User: The target is a DUF2004 domain-containing protein from Chitinophaga, possibly a single domain of it: MQHSLPHFGEINREQLEEYYSVTTAAGINLDLNFEYARIEVDNAEVLGEWLNSIEQLDMQNRAALQQDFEIGEGETREYFRFYIEELQEERMASLVEGANSDQEKAAILLSKLKLRRVGFYPDGKYGTTSYAIFDYTTDIDGWSGDQLLVVKRDAAREIIEIVMES

The starting design is an 88-residue minibinder: MVRYARVRLDRENGVLIIKIYDEGKGRLLAIVYIYKDNKVKVGNATFTVPAEDKEDFIIDVLREYGVPEEKIKRKMKIIRYFLKRLSE

Where does it sit?

Advisor: Its first strand pairs with target Ser166, while binder Arg6 and Arg8 form salt bridges with target Glu165 and Glu161. Its second helix covers target Phe82 and Met164, flanked by the target's acidic Glu78, Glu86 and Asp146. All structures and binding effects here come from computation, not measurement.

User: With that design as the template, what do R11Y, I78H and Y81K do?

Advisor: This candidate ranks worse. It cannot be placed reliably, so its contacts are unknown. In the template, binder Arg11 pairs with target Glu78, and binder Ile78 and Tyr81 cover target Phe82, which polar replacements may suit poorly.

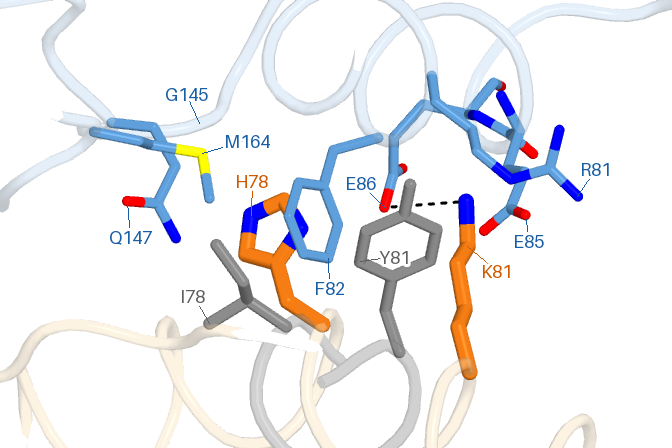
Binder mutations I78H and Y81K near target Phe82, Glu86 and Met164, with old side chains gray, new ones orange and target residues blue. Here and below, any dashes link polar atoms that lie close in one sampled model; only those that persist from model to model count as bonds in the text.

User: What about K25T with I78V?

Advisor: Predicted affinity rises sharply, making this the template. Binder Val78 keeps isoleucine's contacts with target Phe82, Gln147 and Ser166, though not Met164. Binder Thr25 grazes target Tyr19, where lysine had no stable partner. The neighboring loop also engages: binder Gly26 and Leu28 hydrogen-bond through their backbones to target Tyr126, and binder Arg27 pairs with target Glu18. That added patch may explain the gain, but neither mutation is isolated.

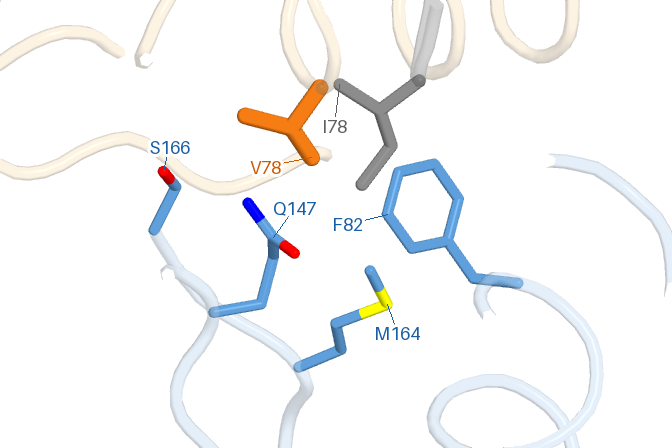
Binder mutation I78V among target Phe82, Gln147, Met164 and Ser166.

User: How does L28K fare in that loop?

Advisor: It is predicted to be deleterious. Leucine rests against target Tyr126, whereas lysine finds no lasting contact, and the backbone bonds from binder positions 26 and 28 disappear. A nonpolar side chain probably helps hold the loop against the ring.

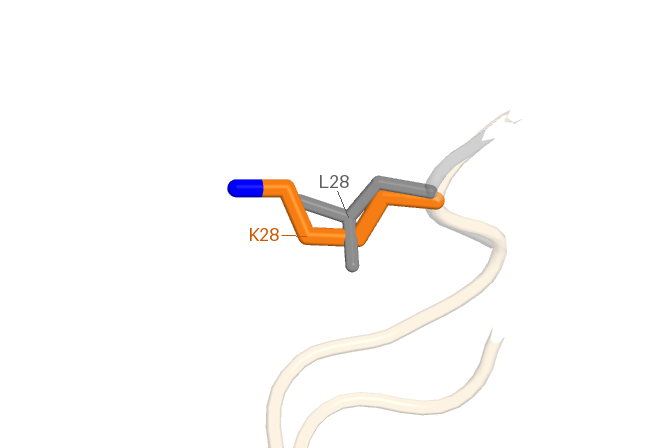
Binder mutation L28K, with the old binder superimposed on the new pose.

User: And T25W?

Advisor: It comes out behind in the prediction. The light contact with target Tyr19 goes, and binder Val78 loses target Gln147. The bulky ring may shift the fit without finding a partner.

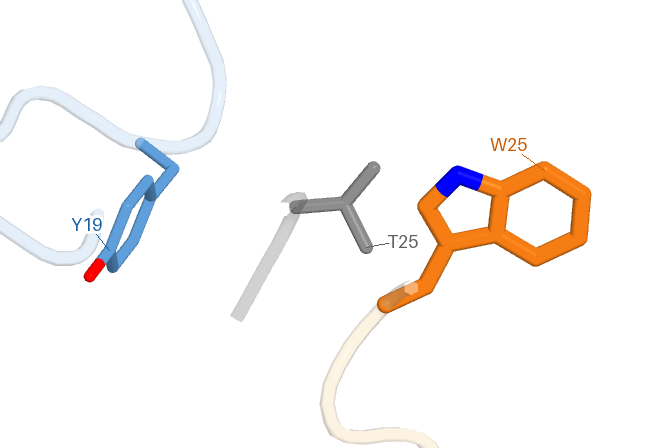
Binder mutation T25W beside target Tyr19.

User: What does V7L do in the first strand?

Advisor: It is computed to be favorable and joins the template. Binder Leu7 retains the backbone hydrogen bond to target Ser166 and now also nestles against that residue, while binder Lys75 stops doing so. Binder Lys77 gains contact with target Leu87. The longer side chain may adjust how the helix sits.

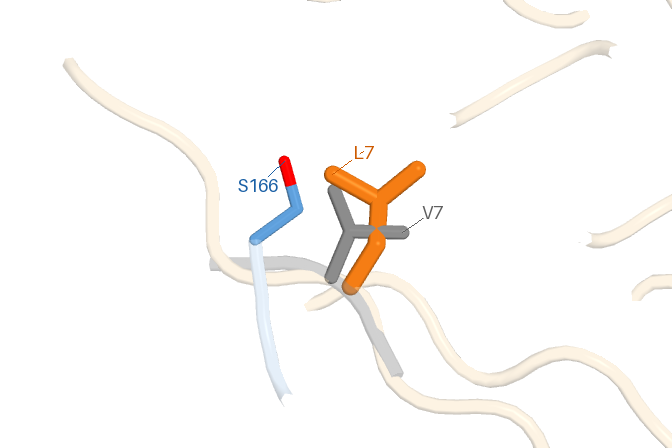
Binder mutation V7L beside target Ser166.

User: And its neighbor, R6Y?

Advisor: Predicted affinity falls steeply. Binder Arg6 bridges to target Asp135 and Glu165, despite the target's positive Arg117 nearby. Tyrosine lies against target Leu148 instead, and binder Leu28 lets go of target Tyr126. Nonpolar contact seems a poor substitute for charge pairing here.

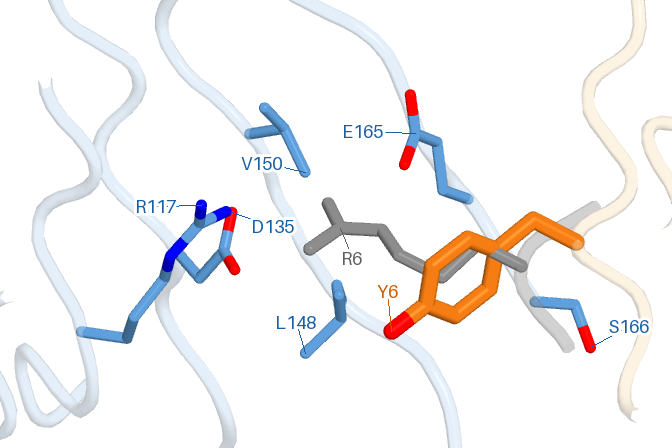
Binder mutation R6Y near target Arg117, Asp135, Leu148 and Glu165.

User: What happens with L7A and T25S?

Advisor: The pair ranks worse. Binder Ser25 skims target Tyr19 as threonine does. Binder Ala7 keeps the backbone bond to target Ser166 but loses leucine's packing, while binder Lys75 loses its hydrogen bond there and binder Lys77 leaves target Leu87. This suggests alanine is too short, without isolating it.

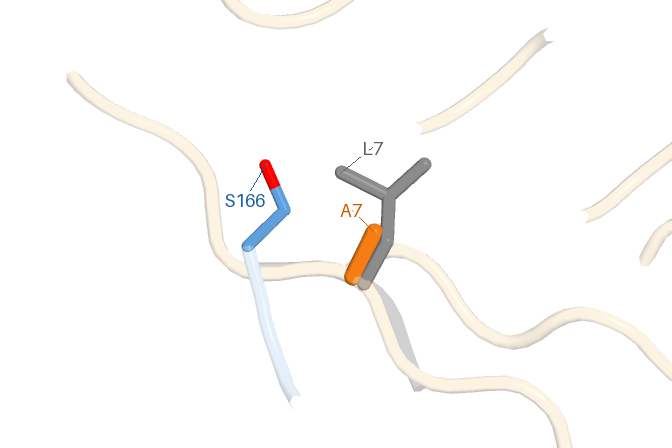
Binder mutation L7A beside target Ser166.

User: How about L7K, R74N and Y81R?

Advisor: Together they are computed to be strongly unfavorable. Binder Lys7 still engages target Ser166, but binder Asn74 lacks arginine's salt bridge to target Asp146. Binder Arg81 stays against target Phe82 and Glu86, trading tyrosine's hydrogen bond to target Glu78 for links to Glu89 and the Glu86 backbone. The new polar contacts apparently fail to compensate.

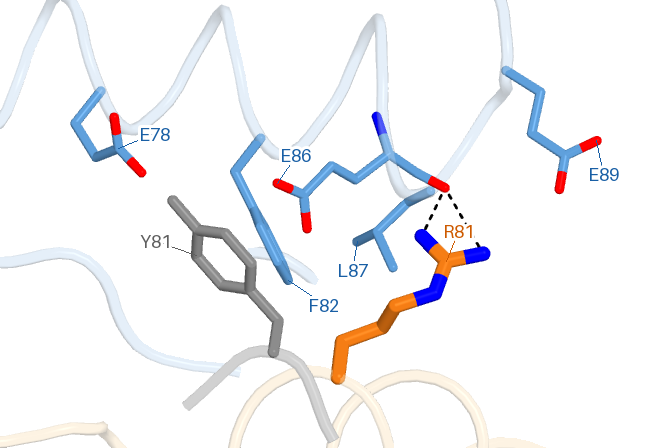
Binder mutation Y81R near target Glu78, Phe82, Glu86 and Glu89.

User: And L7A, G26E and Y81R?

Advisor: This candidate ranks far worse, with no dependable placement to explain why. It alters the binder's strand at target Ser166, its loop at target Tyr126 and its helix at target Phe82, so any of these could contribute.

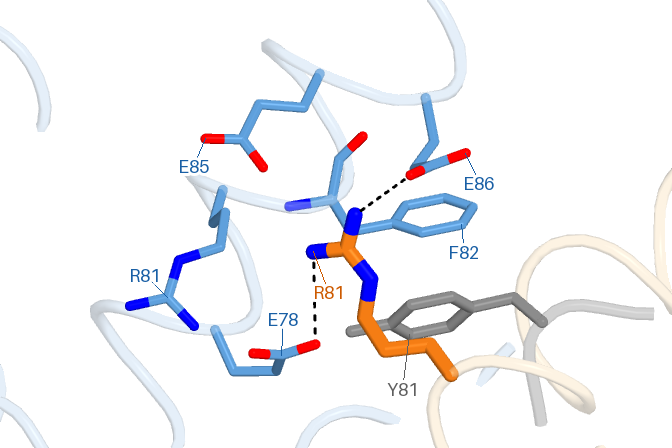
Binder mutation Y81R near target Glu78, Phe82 and Glu86.

User: What if L7A and Y81R come with R85K?

Advisor: That comes out far behind in the prediction. Binder Arg81 forms salt bridges with target Glu85 and Glu86, and binder Lys85 preserves one with target Glu78. However, tyrosine's hydrogen bond to Glu78 and leucine's packing against target Ser166 are gone. Extra charge pairs seem unable to replace the original fit.

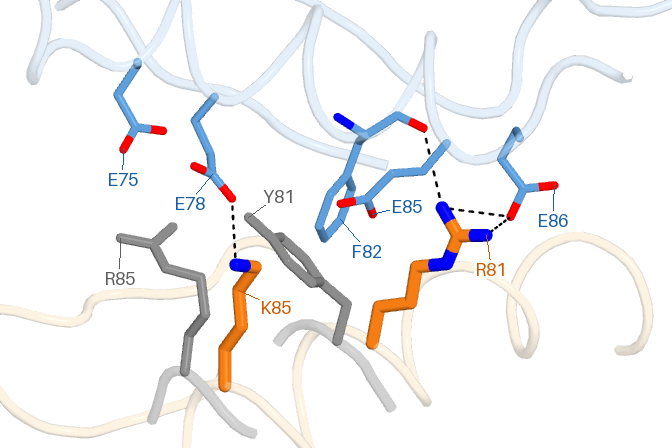
Binder mutations Y81R and R85K near target Glu78, Phe82, Glu85 and Glu86.

User: What do G26I, R27Y and L28V do?

Advisor: Predicted affinity falls. Binder Ile26 leans on target Tyr126 and binder Tyr27 brushes it, but binder Val28 is disengaged. The loop loses its backbone bonds to that tyrosine and its salt bridge to target Glu18, and binder Arg6 loses its bridges too. Replacing flexible glycine may reshape the loop, though all three mutations could matter.

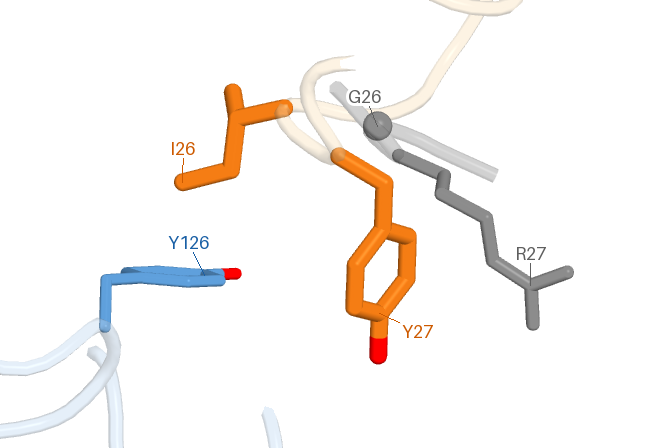
Binder mutations G26I and R27Y near target Tyr126, with the old binder superimposed on the new pose.

User: And L7F with Y81L?

Advisor: They are predicted to be highly deleterious. The pose is too uncertain to read contacts from. Leucine lacks the hydroxyl that binder Tyr81 offers target Glu78, and phenylalanine might crowd target Ser166.

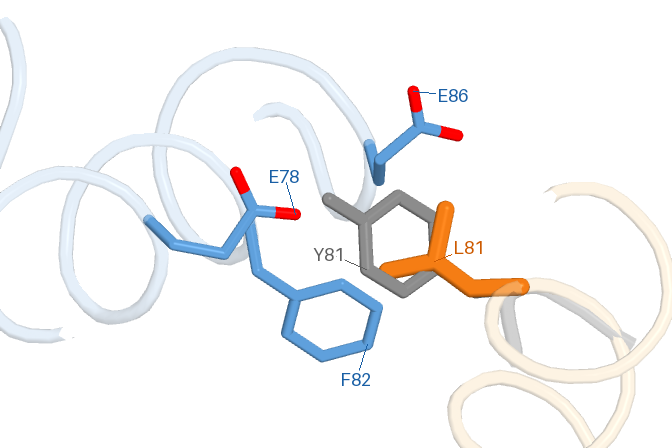
Binder mutation Y81L near target Glu78, Phe82 and Glu86, with the candidate superimposed on the template's pose.

User: How do Y21W, L29V and R85K fare?

Advisor: They come out ahead in the prediction and enter the template. Binder Trp21, in the second strand, reaches target Tyr126, where tyrosine had no persistent contact. Binder position 29 stays off the interface, and binder Lys85 only grazes target Glu78, giving up the salt bridge. Binder Arg6 gains target Leu148, while binder Leu7 keeps just its backbone bond. The larger aromatic ring plausibly helps, but its contribution is not isolated.

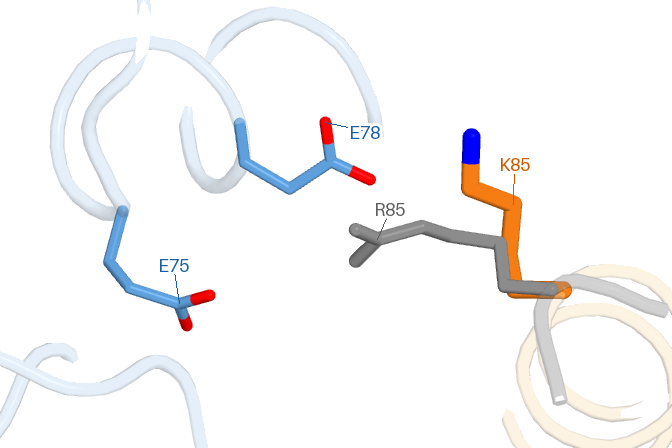
Binder mutation R85K near target Glu75 and Glu78.

User: What about R27E, K75A and K77G?

Advisor: Predicted affinity falls sharply. Binder Glu27 cannot replace arginine's salt bridge to target Glu18, binder Ala75 loses the hydrogen bond to target Ser166, and binder Gly77 leaves target Leu87. Binder Arg6 also loses its bridges. Both the charge reversal and a helix-loosening glycine could contribute.

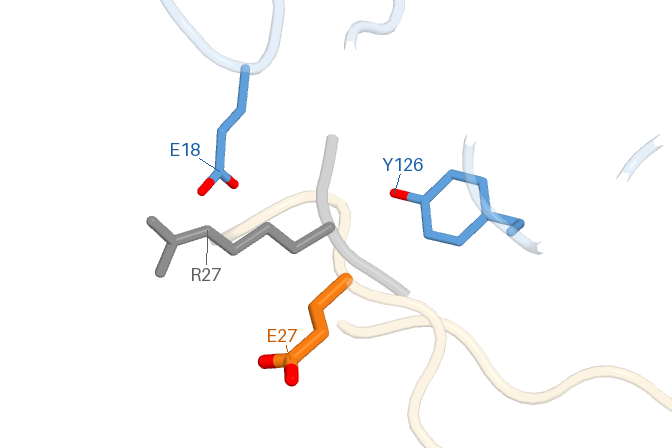
Binder mutation R27E near target Glu18 and Tyr126.

User: And R6D with R8D?

Advisor: The candidate ranks far worse. The arginines' salt bridges to target Asp135, Glu161 and Glu165 vanish, and binder Asp8 puts negative charge beside both glutamates. Lost attraction and added repulsion are the likely causes.

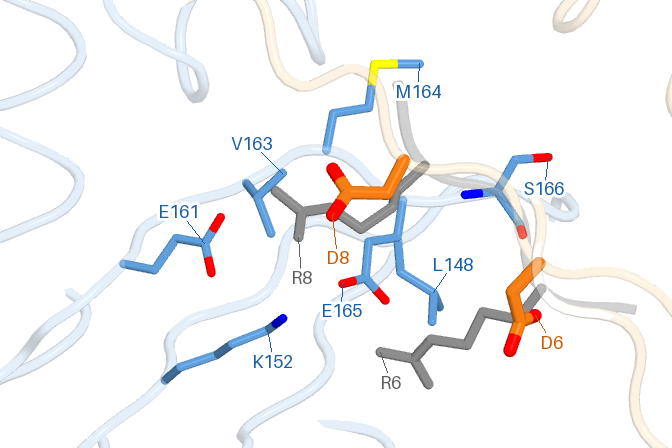
Binder mutations R6D and R8D near target Lys152, Glu161, Glu165 and Ser166.

User: What do L7A and G26E give?

Advisor: They are computed to be strongly unfavorable. Both positions keep their backbone bonds, and binder Glu26 adds contact with target Tyr19. Yet binder Leu28 loses its bond to target Tyr126, and binder Lys77 leaves target Leu87. Glutamate may disturb the loop, though these contacts only partly explain so large a drop.

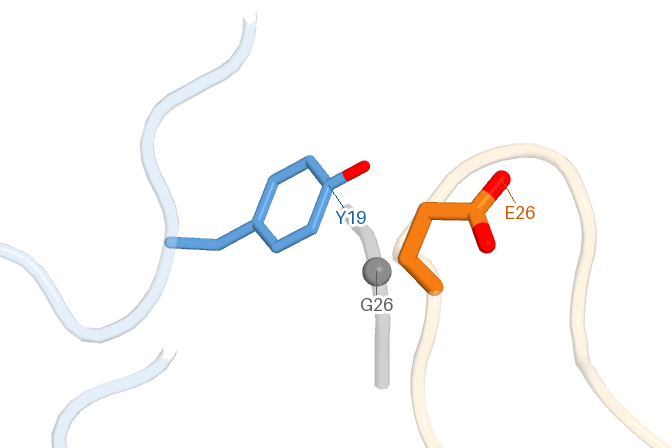
Binder mutation G26E beside target Tyr19.

User: Which candidate ranks best overall?

Advisor: The one carrying V7L, Y21W, K25T, L29V, I78V and R85K ranks far better than the start and has a confidently predicted interface. Its sequence is: MVRYARLRLDRENGVLIIKIWDEGTGRLVAIVYIYKDNKVKVGNATFTVPAEDKEDFIIDVLREYGVPEEKIKRKMKVIRYFLKKLSE

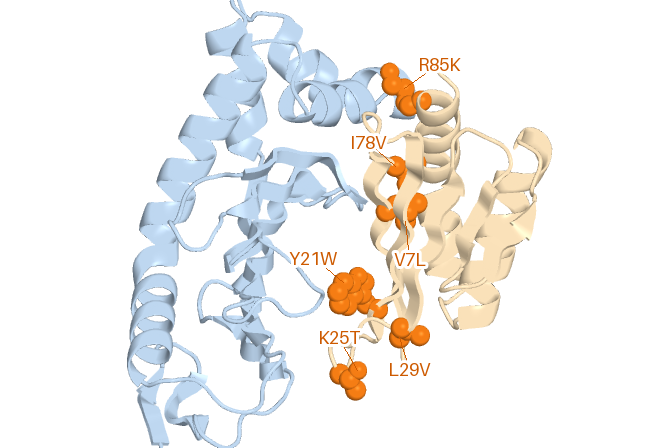
The final complex, with the target pale blue, the binder pale orange and side chains that differ from the start as orange spheres.

User: What does this target want from a binder?

Advisor: The predictions favor three contact regions. On the binder's first strand, they favor arginines at 6 and 8 facing target Asp135, Glu161 and Glu165, with leucine at 7 pairing its backbone with target Ser166. Around target Tyr126, they favor binder Gly26 and nonpolar Leu28, probably helped by aromatic Trp21, with a small residue at 25 and arginine at 27 for target Glu18. On the binder's helix, they favor compact Val78 and aromatic Tyr81 over target Phe82. The best design also keeps binder Phe82 against target Met164, and binder Arg74 and Lys84 opposite target Asp146 and Glu86.

They disfavor losing the strand's positive charge, lysine at 28 and tryptophan at 25. From combined mutations only, they also argue against alanine at 7, acidic residues at 26 or 27, and replacing binder Tyr81.